# A nanobody against sporulation protein YqfC

The target was sporulation protein YqfC from Clostridiaceae.

Target sequence: MANKFDIPREAIEKIPKITIIGDEELTIENHGGILSFTDNEIRVKTCLGKMILKGRNFEIAYLSETTITVSGVFISFNLERRGDVDE

Starting nanobody, numbered sequentially along the chain: DVQLVESGGGLVNPGGSLRLSCAASGRNFRYRDYGWFRQAPGKEREFVVAIYWDGRTKDAVSLEGRFTISRDNAKNTVYLQINSLRPEDTAVYYCASRPIDIDLPVSEPENYDYWGQGTLVTVSS

Predicted structure:
């Protein structure tokens, strides 16, 4: 309810939410698109920067404009944050 | 893990049209990019047109929009429509597949990891 008292913003960027179930399923909500996708590496754009997922046998189990679910063996992730403030 | 089989090549008259098909098998058909390349005798392999996993396309500027790519995810098939055929379009046409990667150009053949055997298009005079 943070925005109900006339504190409008012309744009609201939703932060990404990552959910990992064990080491075989990962979901990213509020993604900005797929930058690359191989069996071993997935790079996803977000408002915070690029998220880089490393693993094995990656498959896309679900994809929408806001949500991606990946199956496979998840090993690691890294966030490459944006270097500058965009306006 | 991806296999590509082209079909639809043959002998055509100048000014004619031809539709090539590329049947793909394997995992993740929907989440790969596809391209068509061609190679005329004695020449290097040349980029023709590509279609991204999300449906966007990129074509070679020199081909004047005569080549149109499409994909049918339900049939795991990629198509190349060739219109206004000219004798210089005579070549072996190859379907190719690559992983999604926005940092790598779809026009470069080294970015593709699976290739079909090719189908010959001959434009008579």
């Amino acid at each position: 309810m943070a925005n109900k008292f006339d504190i409008p913003r012309e744009a609201i960027e939703k932060i990404p939410k990552i959910t990992i179930i064990g080491d075989e399923e990962l979901t990213i909500e509020n993604h900005g698109g797929i930058l690359s996708f191989t069996d071993n590496e997935i790079r996803v754009k977000t408002c915070l920067g690029k998220m880089i997922l490393k693993g094995r046998n990656f498959e896309i189990a679900y994809l929408s404009e806001t949500t991606i679910t990946v199956s496979g063996v998840f090993i690691s992730f890294n966030l490459e944050r944006r270097g500058d403030v965009d306006e | 893990d991806v296999q590509l089989v082209e079909s639809g090549g043959g002998l055509v008259n100048p000014g004619g049209s031809l539709r090539l098909s590329c049947a793909a098998s394997g995992r993740n058909f929907r989440y790969r990019d596809y391209g068509w390349f061609r190679q005329a005798p004695g020449k290097e392999r040349e980029f023709v047109v590509a279609i991204y996993w999300d449906g966007r396309t990129k074509d070679a500027v020199s081909l004047e929009g005569r080549f149109t790519i499409s994909r049918d995810n339900a049939k795991n098939t990629v198509y190349l429509q060739i219109n206004s055929l000219r004798p210089e379009d005579t070549a072996v046409y190859y379907c190719a597949s690559r992983p999604i990667d926005i940092d790598l150009p779809v026009s470069e053949p080294e970015n593709y990891d699976y290739w079909g055997q090719g189908t010959l298009v001959t434009v008579s005079s």

All structures and outcomes described here were computed, and no affinity was measured.

## CDR3 and CDR1 along the L35–F37 strand

The first variant carried I102->V in the binder's CDR3, where isoleucine packed against the target's L35 and formed a backbone-to-backbone hydrogen bond with it. The mutation was predicted to stabilize the complex, and the variant became the working design. Valine preserved both interactions. The contacts did not explain the gain, though a shorter branched side chain may have fitted more easily beside the paired backbones.

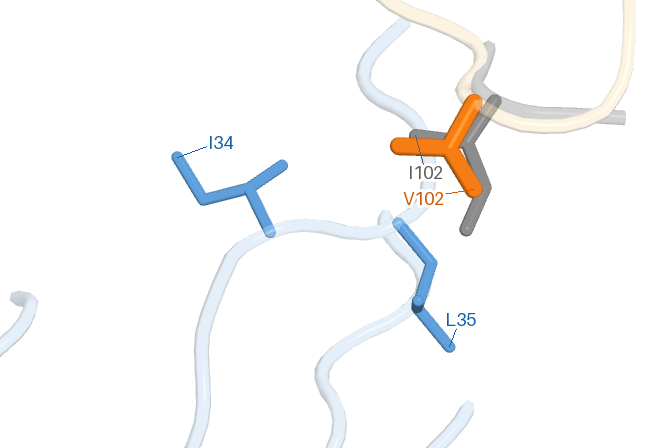
I102->V beside target I34 and L35, with the old side chain gray, the new one orange and the target's residues blue. The close-ups each come from a single predicted structure, whose polar contacts are dashed; the text counts only contacts that most of the models share.

In CDR1, N28->D altered an asparagine that lay against the target's F37 and E59 and hydrogen-bonded to the backbone of F58. This variant ranked far worse, and no reliable binding pose emerged. Aspartate resembles asparagine in shape, but its side chain cannot donate a hydrogen bond, and its negative charge would have sat near E59.

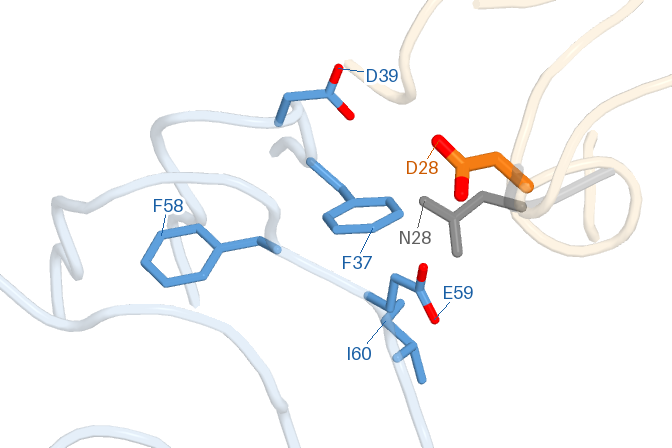
N28->D laid onto the earlier pose, near target F37, F58 and E59.

D101->Y replaced a CDR3 aspartate that, in the working design, rested on the target's S36 and formed a salt bridge with R43. The predicted effect was strongly negative. The complex could not be modelled with confidence, plausibly because a bulky neutral ring both removed the charge pair and crowded the strand.

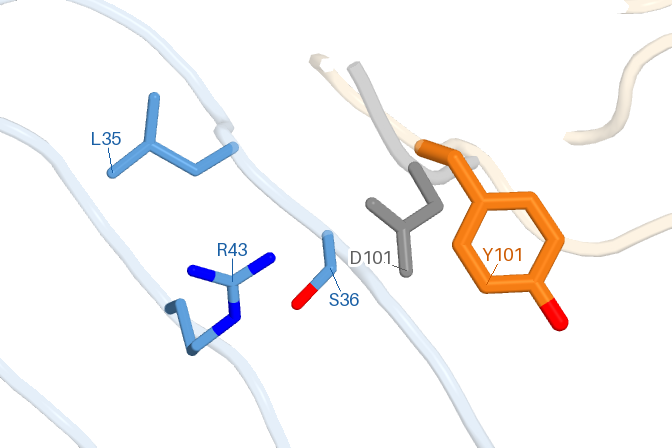
D101->Y laid onto the earlier pose, near target S36 and R43.

N28->S put a smaller polar residue in place of the asparagine that met target F37, F58 and E59. The variant ranked lower than the working design. Serine only grazed E59, the hydrogen bond to F58 disappeared, and the binder's Y31 and I100 both lost their packing on F37. Serine was probably too short to make the bond that helped seat this region.

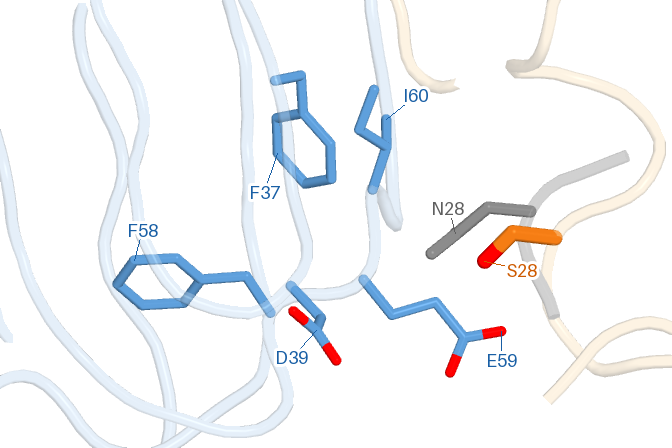
N28->S with target F37, F58 and E59.

With D101->V, the aspartate contacting target S36 and R43 gave way to a small hydrophobic residue. This was predicted to destabilize the complex severely, and the binder had no dependable placement. Since valine is compact, bulk alone seemed an insufficient explanation at this position; the loss of a polar, negative group probably mattered.

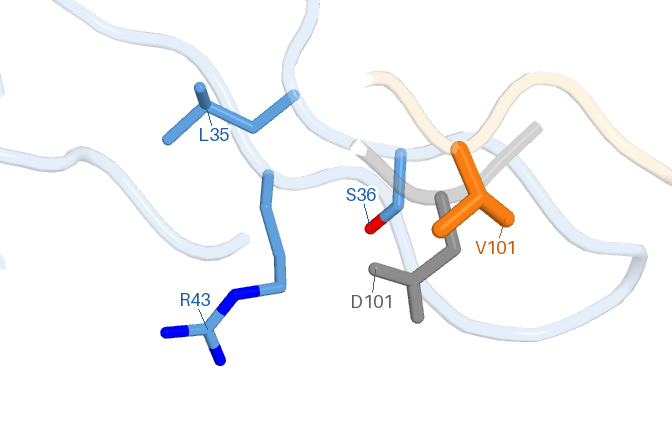
D101->V with target L35, S36 and R43.

The neighboring mutation I100->R changed a residue that packed on the target's S36 and F37 and was hydrogen-bonded to F37 through the backbone. The variant was expected to be a much weaker binder, and its pose was unresolved. A long, charged side chain likely made a poor substitute for isoleucine against the aromatic ring.

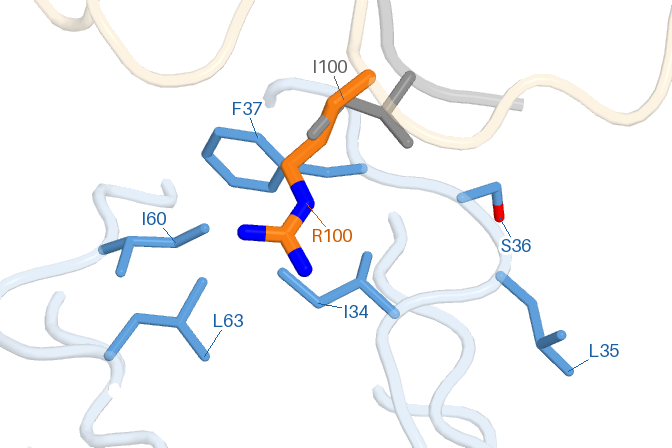
I100->R laid onto the earlier pose, near target S36 and F37.

One variant combined D101->S, at the residue touching target S36 and R43, with V102->I, which restored the original residue opposite L35. It ranked worse, and the binder shifted on the target. S101 hydrogen-bonded to the L35 backbone, while I102 paired its backbone with I34 and packed on G33, L35 and K45.

Elsewhere, the binder's R27 lost its links to target D39 and N57. Binder Y31 and W53 gained packing on target Y62 and S64, but binder D54 came close to the like-charged target E65. The pattern suggested that CDR3 had slipped along the strand, although neither mutation alone could be blamed.

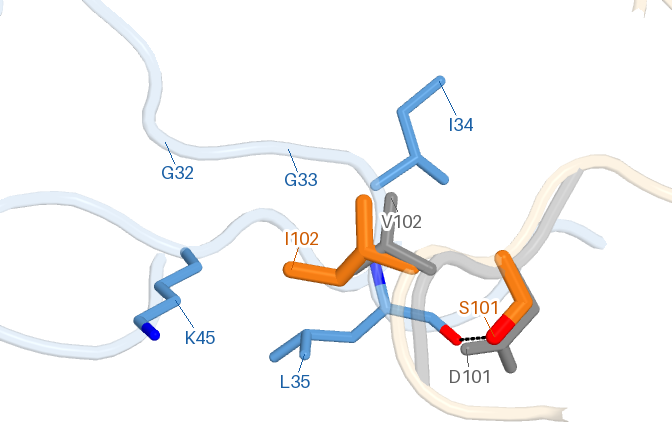
D101->S and V102->I near target I34, L35 and K45, with the old binder laid onto the new pose.

## The acidic patch and the strand edge

R27->T and D101->E were introduced together. The CDR1 arginine had formed salt bridges with the target's D39 and E59, hydrogen-bonded to the N57 and F58 backbones, and packed on N57 and E59; the aspartate had met S36 and R43. The pair ranked far lower and yielded no trustworthy pose. Glutamate retained the negative charge whereas threonine removed a positive one, but this variant could not separate their effects.

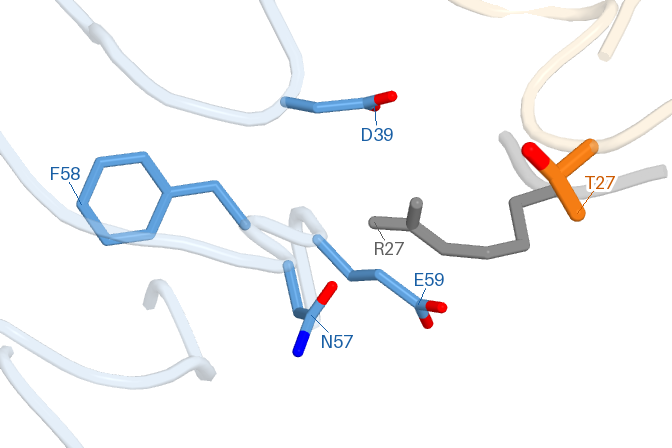
R27->T, from the double variant, with target D39, N57, F58 and E59.

V102->M placed a longer, unbranched side chain where valine packed and paired with target L35. The predicted effect was negative. Methionine kept both interactions, yet in CDR1, R27 lost its hydrogen bond to target N57 and N28 its packing on E59. As valine had outranked both isoleucine and methionine, the site appeared to prefer a compact side chain.

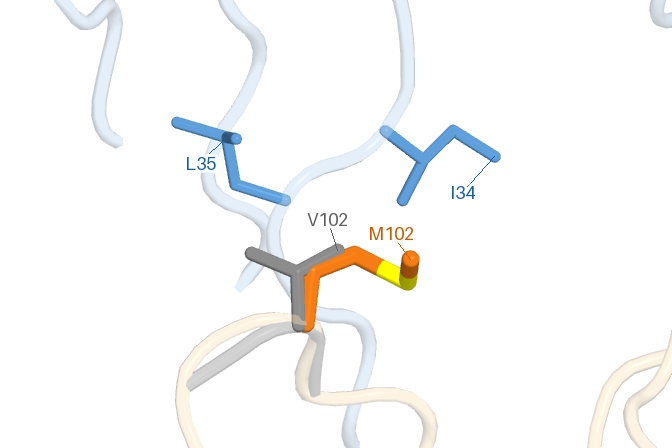
V102->M with target I34 and L35.

R27->T was then made alone, replacing the arginine that reached target D39, N57, F58 and E59. The variant ranked far worse, with no convincing pose. Short, neutral threonine presumably could not engage the acidic patch. This mutation was enough to account for the earlier double variant's result, leaving the effect of D101->E unknown.

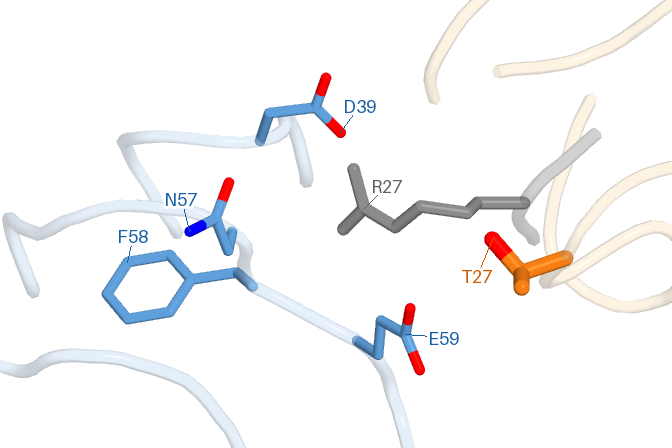
R27->T alone, with target D39, N57, F58 and E59.

## The hydrophobic surface around L63 and its surroundings

W53->F, at a CDR2 tryptophan that packed on the target's L63, was paired with Y112->F, at a CDR3 tyrosine with no consistent target contact. Together they were predicted to destabilize the complex. F53 made only slight contact with I34 and L63, and F112 still had no steady partner. Looser packing or an indirect effect on CDR3 could have been responsible.

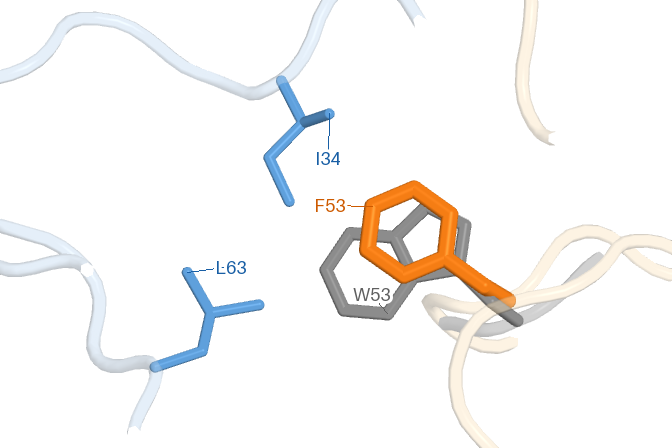
W53->F, from the variant also carrying Y112->F, with target I34 and L63.

Y31->I exchanged a CDR1 tyrosine that lay on the target's F37, I60 and L63. The variant was expected to be a stronger binder and became the working design. Isoleucine packed on F37 and L63. Binder N28 gained a hydrogen bond to the I60 backbone while giving up its packing on F37, and R27 lost its bond to N57. The smaller aliphatic residue may have let CDR1 settle closer to the strand containing I60.

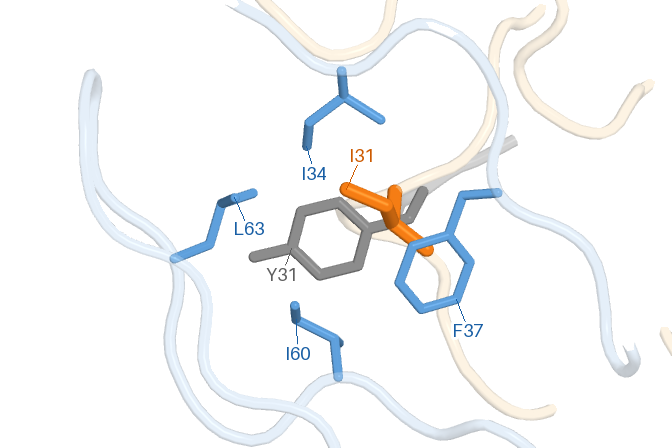
Y31->I with target F37, I60 and L63.

K58->H changed a lysine in the binder's CDR2 that had no lasting contact with the target. The ranking was essentially unchanged, and the mutation was not kept. Histidine likewise found no steady partner, as would be expected of a position outside the interface.

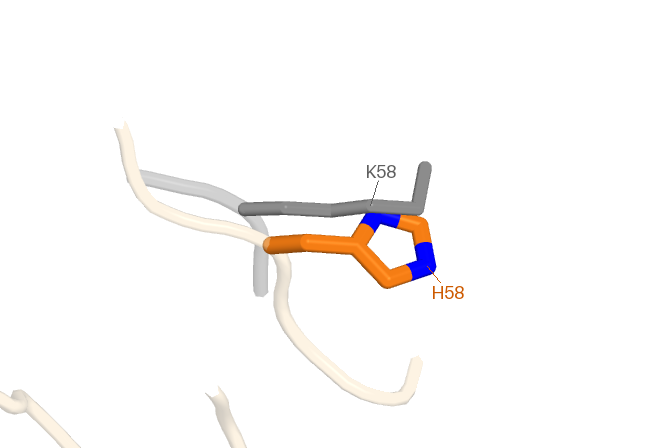
K58->H, with no target residue close enough to be drawn.

R27->K replaced the arginine that now formed a salt bridge with target D39, hydrogen-bonded to the F58 backbone and packed on E59. The predicted effect was neutral, so arginine stayed. Lysine packed on E59 and made its salt bridge there instead. Set beside the threonine result, this suggested that a long, positive side chain mattered more than the particular acidic partner.

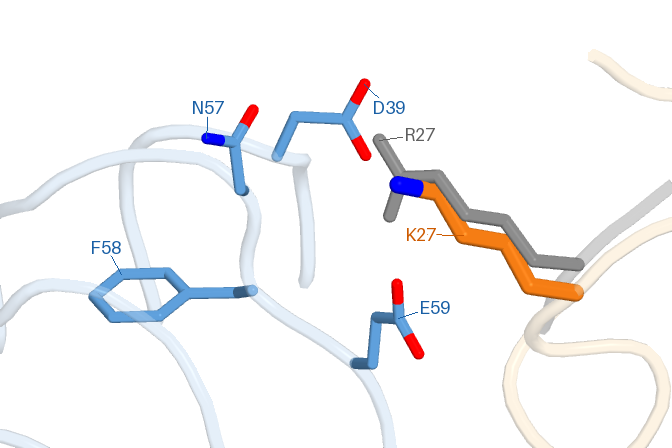
R27->K with target D39, F58 and E59.

The next variant joined W53->F with P99->N. The tryptophan by then packed on target I34 and L63, and the CDR3 proline on T38. This combination ranked higher, and both mutations entered the working design. F53 and N99 kept those same partners, while binder I100 lost a contact with I34, so the contacts offered no clear explanation. W53->F had earlier ranked worse with a different companion and background, and neither mutation could be credited individually.

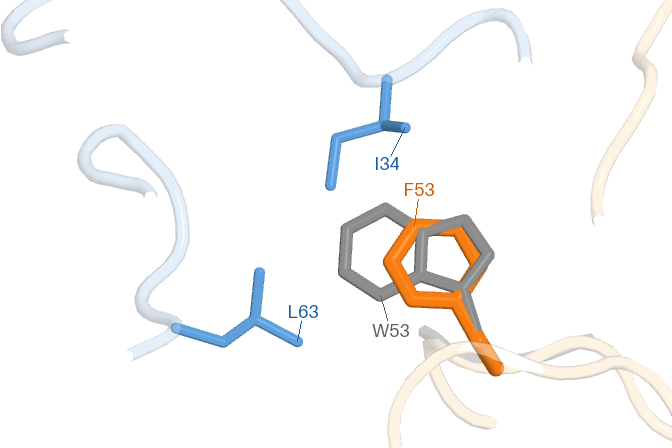
W53->F, from the variant also carrying P99->N, with target I34 and L63.

## The interface rim near R43 and I60

D103->W replaced the CDR3 aspartate that formed a salt bridge with the target's R43. A large destabilization of the complex was predicted. The binder adopted a different pose, with tryptophan lying on target G32, K45, T46 and C47. That new packing apparently did not compensate for losing the charge pair and the original arrangement.

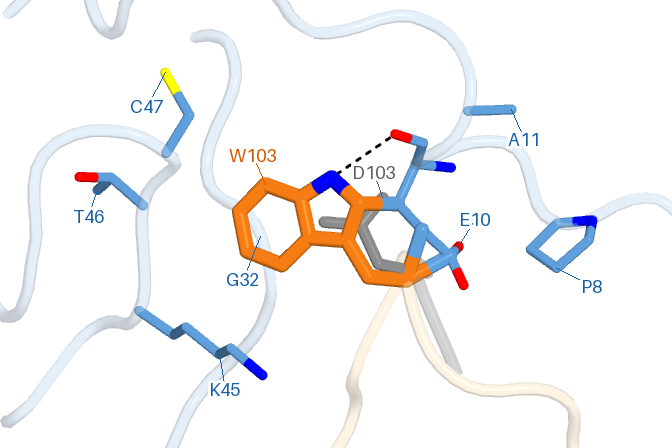
D103->W near target G32, K45, T46 and C47, with the old binder laid onto the new pose.

In CDR1, R30->G removed a side chain at a position that only brushed the target's I60, A61, Y62 and L63. The variant ranked worse. Glycine retained just a faint contact with L63. Because so little packing was at stake, the added flexibility of glycine may have unsettled the loop carrying N28 and I31.

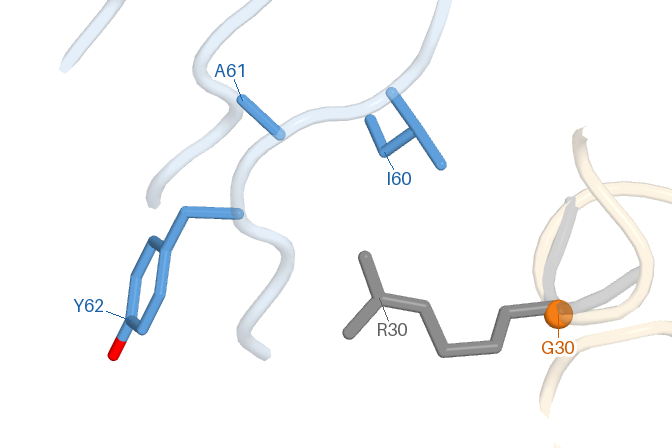
R30->G with target I60, A61 and Y62.

F53->W, at the phenylalanine resting on target I34 and L63, was combined with D103->Y, at the aspartate paired with R43. The result was expected to be a weaker binder. Tryptophan packed on the same residues, while tyrosine hydrogen-bonded to target K50 and made no salt bridge. Binder I100 regained its contact with I34, and I31 lost one with I60. The missing charge pair was a plausible cause, consistent with D103->W, but its share was not isolated.

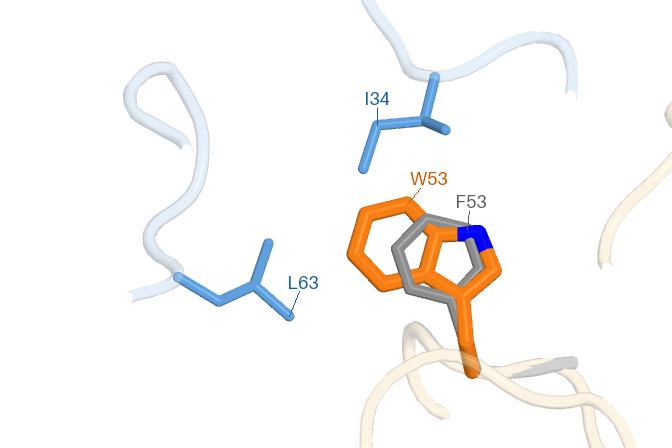
F53->W, from the variant also carrying D103->Y, with target I34 and L63.

R30->V put a branched hydrophobic residue in place of the arginine that skimmed target I60 through L63. The variant ranked about level with the working design and was not adopted. Valine packed on I60, while binder R27 lost a salt bridge with E59. Taken with the glycine result, this suggested that position 30 benefited from a side chain but did not need a charge.

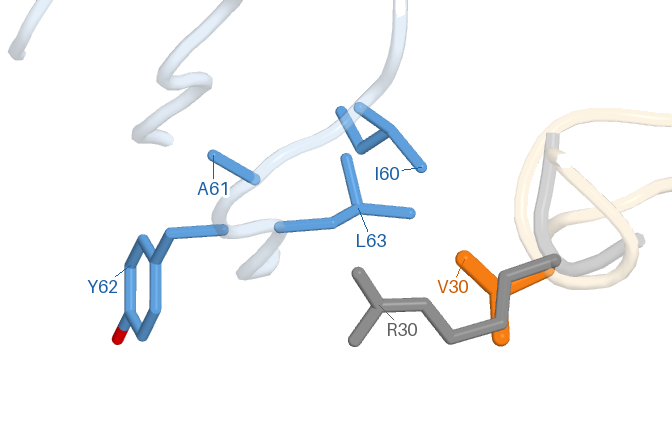
R30->V with target I60, A61, Y62 and L63.

## The interface as a whole

The best design carried Y31->I, W53->F, P99->N and I102->V. It ranked far better than the starting nanobody, although its predicted interface was only moderately confident.

Final sequence: DVQLVESGGGLVNPGGSLRLSCAASGRNFRIRDYGWFRQAPGKEREFVVAIYFDGRTKDAVSLEGRFTISRDNAKNTVYLQINSLRPEDTAVYYCASRNIDVDLPVSEPENYDYWGQGTLVTVSS

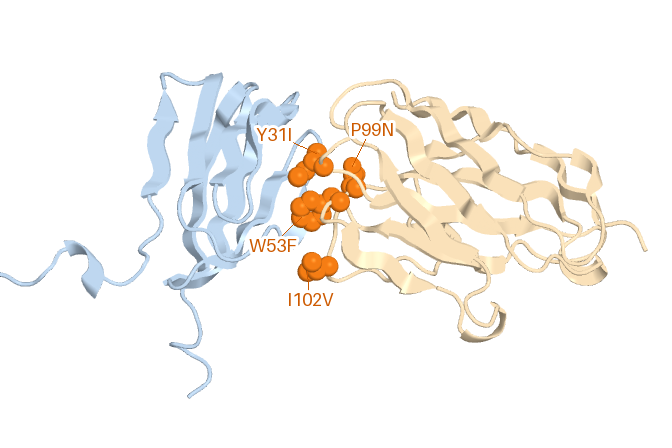
The final complex, with the target pale blue, the binder pale orange and the side chains that differ from the start as orange spheres.

The predictions favored a CDR3 whose backbone paired with the target's L35 and F37, with hydrophobic I100 on F37 and compact V102 on L35. They also favored aspartate at binder positions 101 and 103. In the final model D101 lay on target S36, and D103 held the salt bridge to R43.

In CDR1, the predictions favored arginine or lysine at 27 for the acidic patch of target D39 and E59, asparagine at 28 to bond with the F58 and I60 backbones, and isoleucine over tyrosine at 31 against F37, I60 and L63. Binder F53, on target I34 and L63, and N99, on T38, were supported only as a pair.

The changes to avoid, by these predictions, were threonine at binder position 27, aspartate or serine at 28, glycine at 30, arginine at 100, methionine at 102, and hydrophobic or aromatic replacements for the aspartates facing the target's R43.